# Side-chain swaps in a minibinder against a Pedobacter DUF4065 protein

The starting design was a helical minibinder of 64 residues, for which modelling found no reliable placement on its target, a DUF4065 domain-containing protein from Pedobacter. All structures and binding effects described here were computed, not measured.

Target sequence: MISYQFDKDKANAALLYISREISDADGMSDKYAALKILYFAEKKHLVEFGRLITNDRFAALKFGPVPSSSYDLLDYGASFTQIDNKKVIPNEEPNLKKLSKSDILCLDESIKENKELTFGELKKKSHDKAYHNAFDNGIQWLSIEDIAIQEGADPSLIGYIKEYYQAVNLSKCLTN

Starting binder: RLIMRFAKAARNPNLTVEELEEALKKLAEFFKEYYGDDDDSNVEDNPAYIQLKKLLEEAKEEKQ

The predicted pose of the binder on its target:
Amino acid sequence: MISYQFDKDKANAALLYISREISDADGMSDKYAALKILYFAEKKHLVEFGRLITNDRFAALKFGPVPSSSYDLLDYGASFTQIDNKKVIPNEEPNLKKLSKSDILCLDESIKENKELTFGELKKKSHDKAYHNAFDNGIQWLSIEDIAIQEGADPSLIGYIKEYYQAVNLSKCLTN
Amino acid sequence: RLIMRFAKAARNPNLTVEELEEALKKLAEFFKEYYGDDDDSNVEDNPAYIQLKKLLEEAKEEKQ
Repeated sequence: MISYQFDKDKANAALLYISREISDADGMSDKYAALKILYFAEKKHLVEFGRLITNDRFAALKFGPVPSSSYDLLDYGASFTQIDNKKVIPNEEPNLKKLSKSDILCLDESIKENKELTFGELKKKSHDKAYHNAFDNGIQWLSIEDIAIQEGADPSLIGYIKEYYQAVNLSKCLTN
Repeated sequence: RLIMRFAKAARNPNLTVEELEEALKKLAEFFKEYYGDDDDSNVEDNPAYIQLKKLLEEAKEEKQ
């Protein structure tokens, strides 16, 4: 099992970046769309660059995978003004210093591919194999390994991802 | 795609000294291009970089 720690600052920057790009004429952003666009960007980054963007966990919920801690930021974070249960207004600029070039590249690709999709289209697209492997078996969290495999990772890349997060965890343990 | 190539190279014990040196150079360039100095910038802590350096040292010792 791959173990890692959520990066709140990167997630806040990524959510602000997405939300501002998908805002309607009134400056309102759909929470569901923002979370799915983030999920799709996370999958791209995992197999193209060997790590997640935010190090979130993805909950297997009825309407698809959800970046769980990022959702809390969207609902309760200071960077978002709540309009209703579906809409927020991003109330500040993203801190782009927290996002690498590769993070932004994957966010941009995901936004371009998905910003015009309806709720039903986003839901259908998000019901990928890794989602079914968790949801259909009553497992709370999508497997990062399953996500990487479905996105085209071979055994060498899987090994790299595991070693990357083992090294991150060891470094963190040594600094406690 | 590029990260997959580096992951494969780190697991290939048969690369020559020249191939290993080129892979290390390209991996460092990849980190600068895509990760920058603000995020994951220390390529020396990267597991593929560490393994490629190990293979390079071993390849140099075998060619002596």

Each design was built from the best one so far, called the reference, and compared with it. All swaps were in the binder.

## A7P and Y35M

A7 in the first helix and Y35 in the second had no established partners. A7P with Y35M was expected to lower affinity, and the variant also lacked a reliable placement. Proline tends to disrupt helices, which may have contributed.

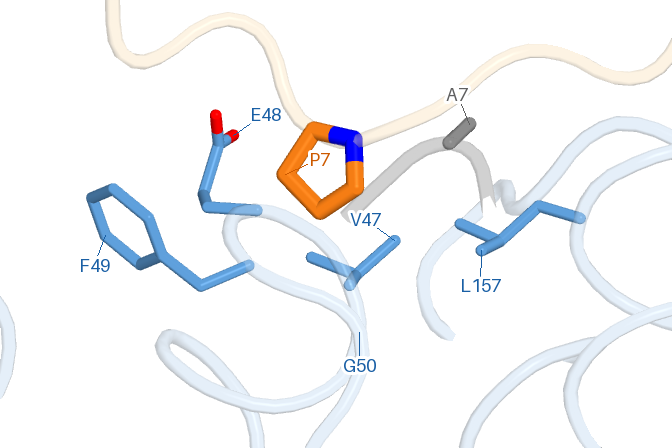
A7P near target V47, E48, F49, G50 and L157, with the old binder laid onto the variant's pose (old side chain gray, new orange, target residues blue). These views use one predicted model apiece and draw its polar contacts as dashes; a bond that most other predictions lack is treated as absent in the text.

## F31Q and Y35H

These swaps made two aromatic positions in the second helix more polar; neither had defined contacts. The variant was predicted to be a worse binder than the reference. Its position stayed uncertain, so contacts offered no explanation.

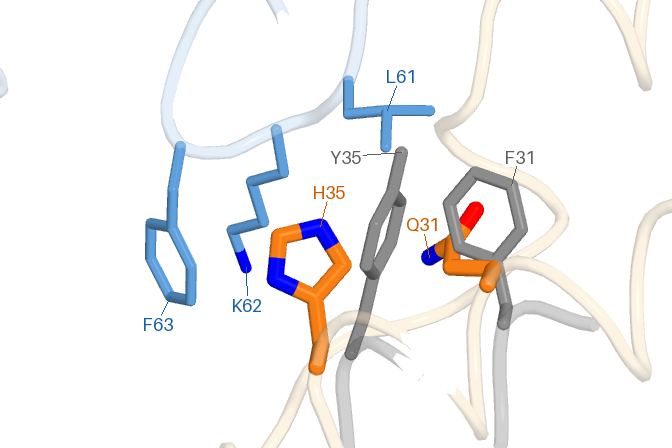
F31Q and Y35H near target L61, K62 and F63, with the old binder laid onto the variant's pose.

## F30L and D39T

F30 in the second helix and D39 in the following loop likewise had no known partners. When F30L and D39T were introduced, predicted binding weakened. No dependable interface emerged to show why.

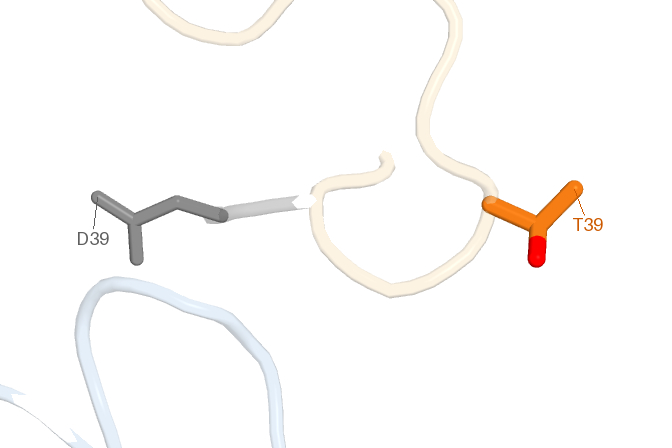
D39T, with the old binder laid onto the variant's pose and no target residue close enough to draw.

## F30Y and D39N

At the same two positions, F30Y added a hydroxyl and D39N removed a charge. The pair was expected to lower affinity. Placement remained unresolved, and the starting design stayed the reference.

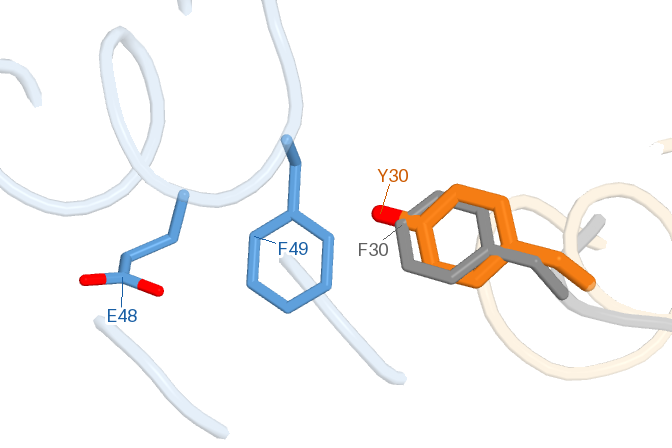
F30Y with target E48 and F49.

## M4Q

M4, in the first helix, had no assignable contacts. The M4Q variant was predicted to be a better binder and became the reference. It took up a defined position, with Q4 hydrogen-bonded to the backbone of target D154 and resting against that residue and L157. The amide probably supplied a directional anchor that methionine could not.

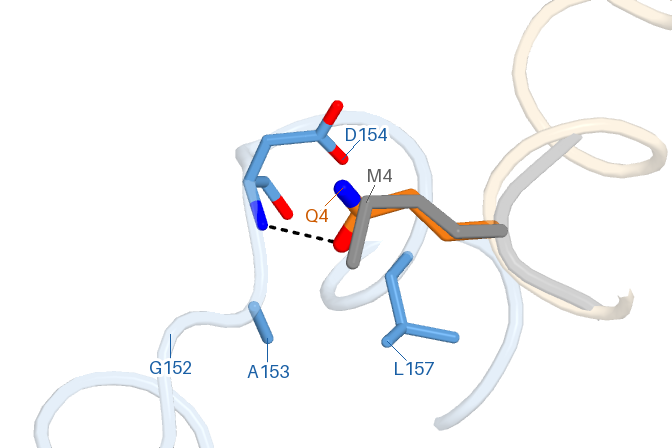
M4Q with target G152, A153, D154 and L157.

## E33H and N46S

E33, in the second helix, grazed target K101, while loop residue N46 lay against target Y160 and hydrogen-bonded to it. With E33H and N46S introduced, modelled binding weakened. The defined placement was lost. Serine may have been too short for Y160, or histidine a poor neighbour for lysine.

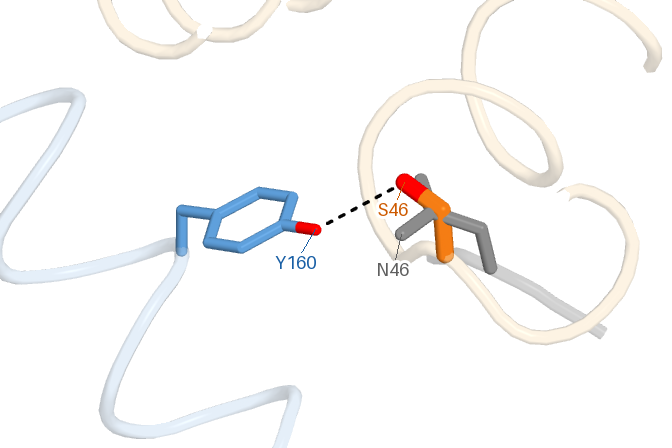
N46S with target Y160.

## I3M and Y35F

I3, in the first helix, touched target E48, F49, G50, L157 and Y160. Y35 leaned on target F49 and S102 and hydrogen-bonded to the F49 backbone. Together, I3M and Y35F were expected to raise affinity greatly, and both were carried forward.

M3 kept the contacts with F49, G50, L157 and Y160 and formed a backbone-to-backbone hydrogen bond with E48. F35 gave up tyrosine's hydrogen bond but added contact with target R51. Elsewhere, binder E33 settled against target K101, and binder R1 left target V47. Flexible methionine and a ring without a hydroxyl may have allowed closer seating, though their contributions could not be separated.

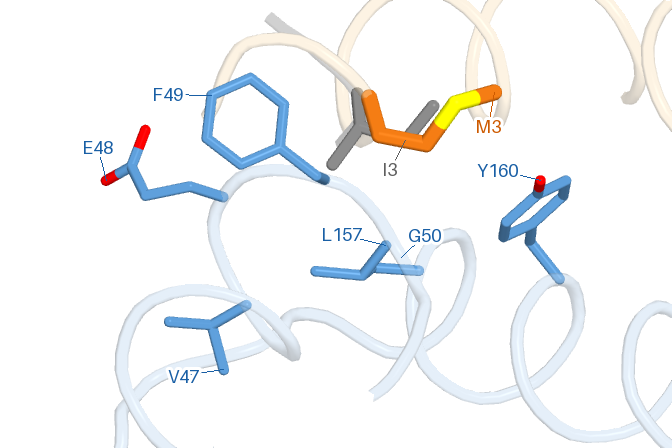
I3M with target V47, E48, F49, G50, L157 and Y160.

## A7V and R11F

In the first helix, A7 touched target S156 and Y160. R11 contacted target S156 and G159, hydrogen-bonded to the S156 backbone and formed a salt bridge with target E163. The A7V/R11F variant was predicted to bind worse than the reference. V7 additionally reached target L157, while F11 kept only its contact with S156. Lost polar bonding or crowding by the branched valine could have been responsible.

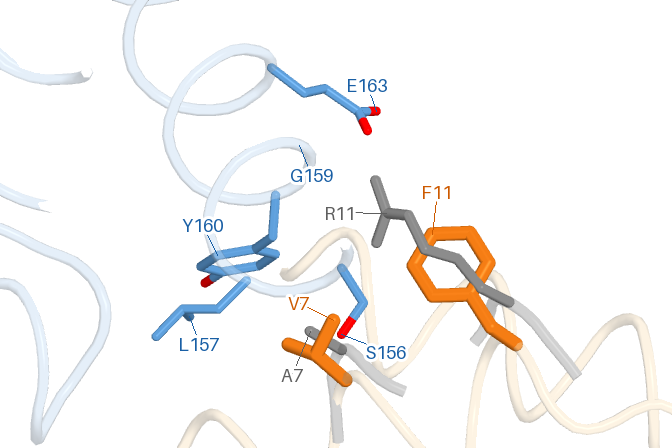
A7V and R11F with target S156, L157, G159, Y160 and E163.

## R11Q

This swap replaced the same arginine, partner of target S156, G159 and E163, with a neutral amide. With R11Q introduced, predicted binding was essentially unchanged, and the reference was retained. Q11 touched and hydrogen-bonded to S156, suggesting that the salt bridge was dispensable, at least while a polar link remained.

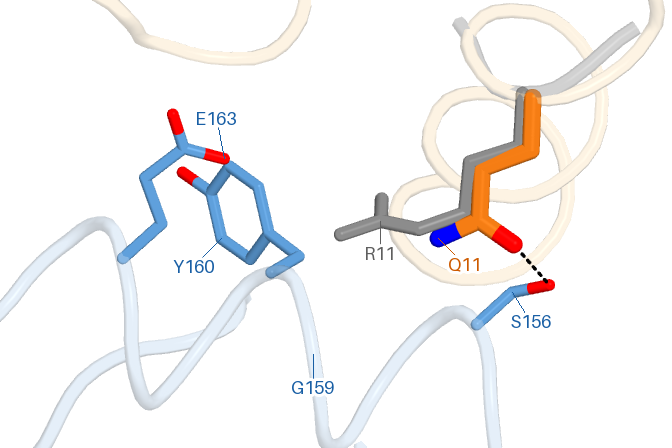
R11Q with target S156, G159, Y160 and E163.

## E33R

E33 lay along target K101 and formed a salt bridge with it. E33R was expected to lower affinity sharply. The variant could no longer be placed reliably, plausibly because attraction to the lysine had become repulsion.

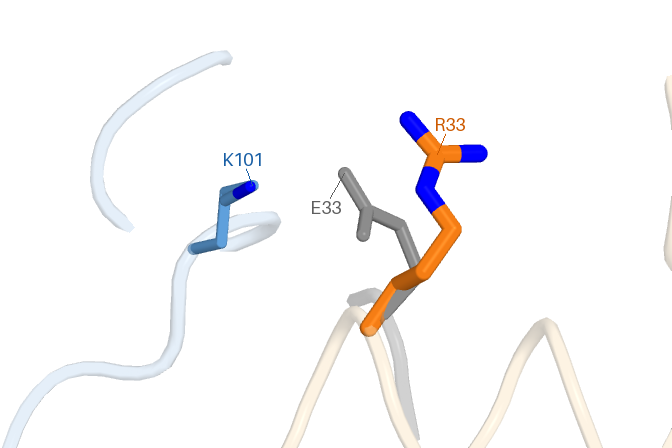
E33R beside target K101, with the variant laid onto the reference's pose.

## Q4E and F35H

Q4 bonded to the backbone of target D154, and F35 nestled against target F49, R51 and S102. The Q4E/F35H variant was predicted to be a far worse binder, and its placement became uncertain. Glutamate lacks the amide's hydrogen-bond donor and could repel D154, while histidine offers less nonpolar surface than phenylalanine. Either might explain the loss.

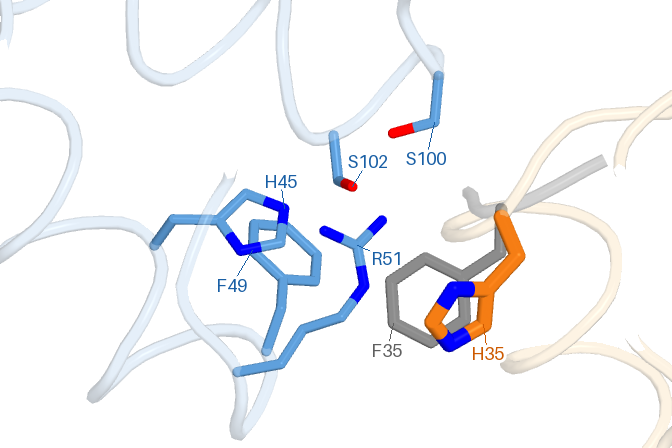
F35H with target H45, F49, R51, S100 and S102, with the variant laid onto the reference's pose.

## E33L and Y34W

E33 paired with target K101. Its neighbour Y34 touched target F49, K101 and L105, and its backbone hydrogen-bonded to target S100, K101 and S102. When E33L and Y34W were introduced, modelled binding stayed about level, and neither was kept.

L33 still lay against K101. W34 retained the side-chain contacts, added S102 and kept the bonds to the K101 and S102 backbone, but lost those to the serine side chains. Binder R1 regained target V47, while binder D38 approached the like-charged target D103. Nonpolar contact may have offset the missing salt bridge.

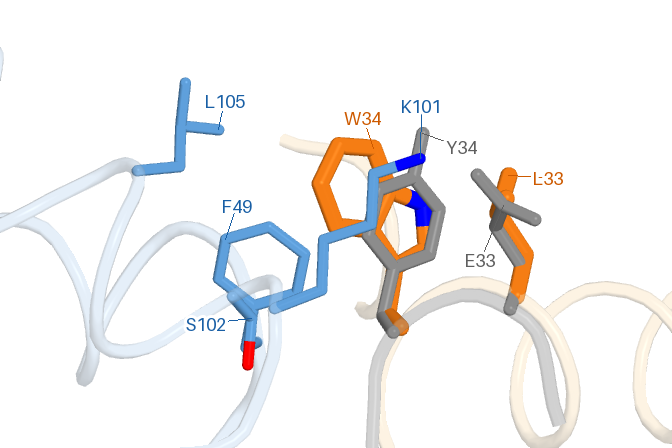
E33L and Y34W with target F49, K101, S102 and L105.

## E33Q and F35M

E33 held target K101, and F35 contacted target F49, R51 and S102. E33Q with F35M was expected to lower affinity. Q33 only brushed K101, and M35 lost S102. Binder Y34 also lost target L105, and binder R11 its bond to target S156, although binder K8 now touched that serine. The second helix seemed to sit less snugly.

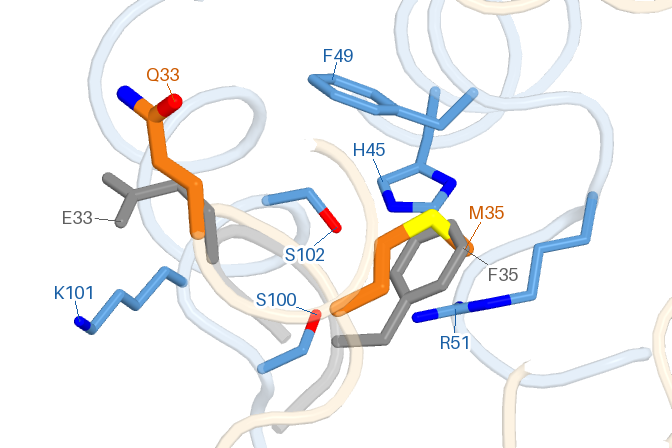
E33Q and F35M with target F49, R51, K101 and S102.

## R1G and N46D

R1, at the N terminus, formed a salt bridge with target E48, and N46 was bonded to target Y160. The R1G/N46D variant was predicted to be a better binder and became the reference.

D46 kept the Y160 interactions and added a salt bridge with target R51. G1 only skimmed target V47 and E48, but the backbone of binder L2 now hydrogen-bonded to both the backbone and side chain of E48. The new charge pair, a closer approach by the terminus, or both could account for the gain.

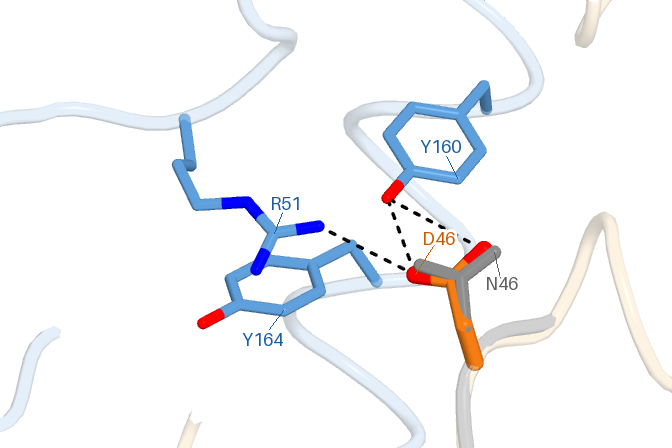
N46D with target R51, Y160 and Y164.

## K8Q and A28K

K8, in the first helix, formed a salt bridge with target D154; A28, in the second, had no lasting target contact. With K8Q and A28K introduced, predicted binding improved, and both were kept. Q8 hydrogen-bonded to D154, while K28 also lacked a steady partner. These contacts did not explain the gain.

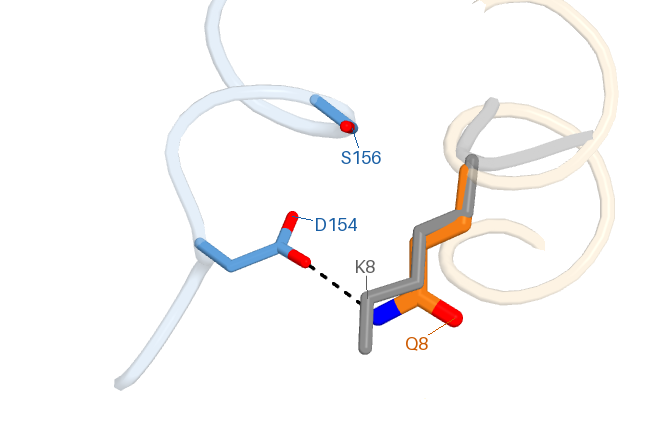
K8Q with target D154 and S156.

## E33K and N42Q

E33 still paired with target K101, whereas loop residue N42 had no persistent target contact. E33K with N42Q was expected to lower affinity sharply. As with E33R, the defined placement disappeared, pointing to repulsion from K101, although N42Q was not tested alone.

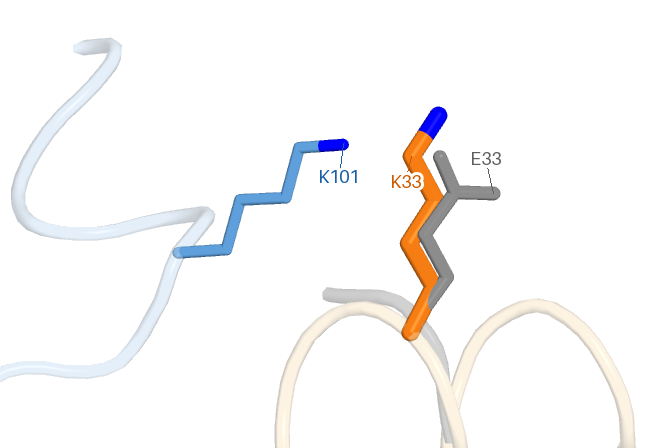
E33K beside target K101, with the variant laid onto the reference's pose.

## The resulting design

The best design carried R1G, I3M, M4Q, K8Q, A28K, Y35F and N46D. It had a confidently modelled interface and was predicted to bind far better than the start.

Final binder: GLMQRFAQAARNPNLTVEELEEALKKLKEFFKEYFGDDDDSNVEDDPAYIQLKKLLEEAKEEKQ

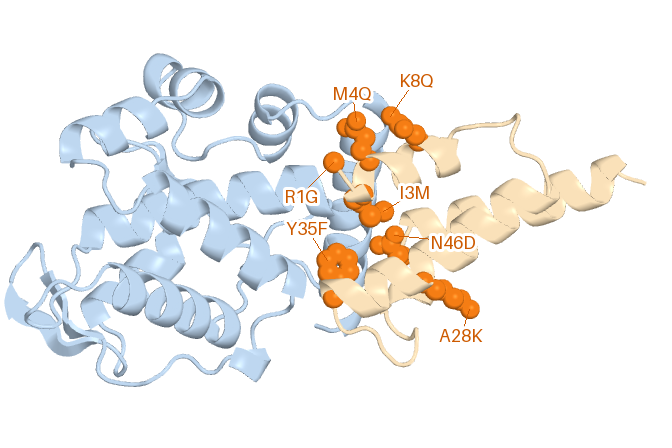
The final complex, with the target pale blue, the binder pale orange and the side chains that differed from the start as orange spheres.

## What the target wanted

The predictions favored nonpolar cover for two target aromatics. Binder L2, M3, F30, Y34 and F35 surrounded target F49, while binder M3, A7, D46, P47 and A48 met target Y160. Designs with phenylalanine at 35 fared better than those with histidine or methionine, and tryptophan was tolerated at 34 alongside L33, though all these comparisons involved a second swap.

Polar contacts framed this surface. The predictions favored glutamine at binder position 4 for the backbone of target D154, glutamate at 33 for target K101 and, less certainly, glutamine at 8 for D154 and aspartate at 46 for target R51 and Y160. The backbone of binder L2 and M3 paired with target E48, and position 11 accepted arginine or glutamine.

The clearest thing to avoid was a positive charge at 33. Paired swaps also cast doubt on an acid at 4, proline or valine at 7, phenylalanine at 11 and serine at 46.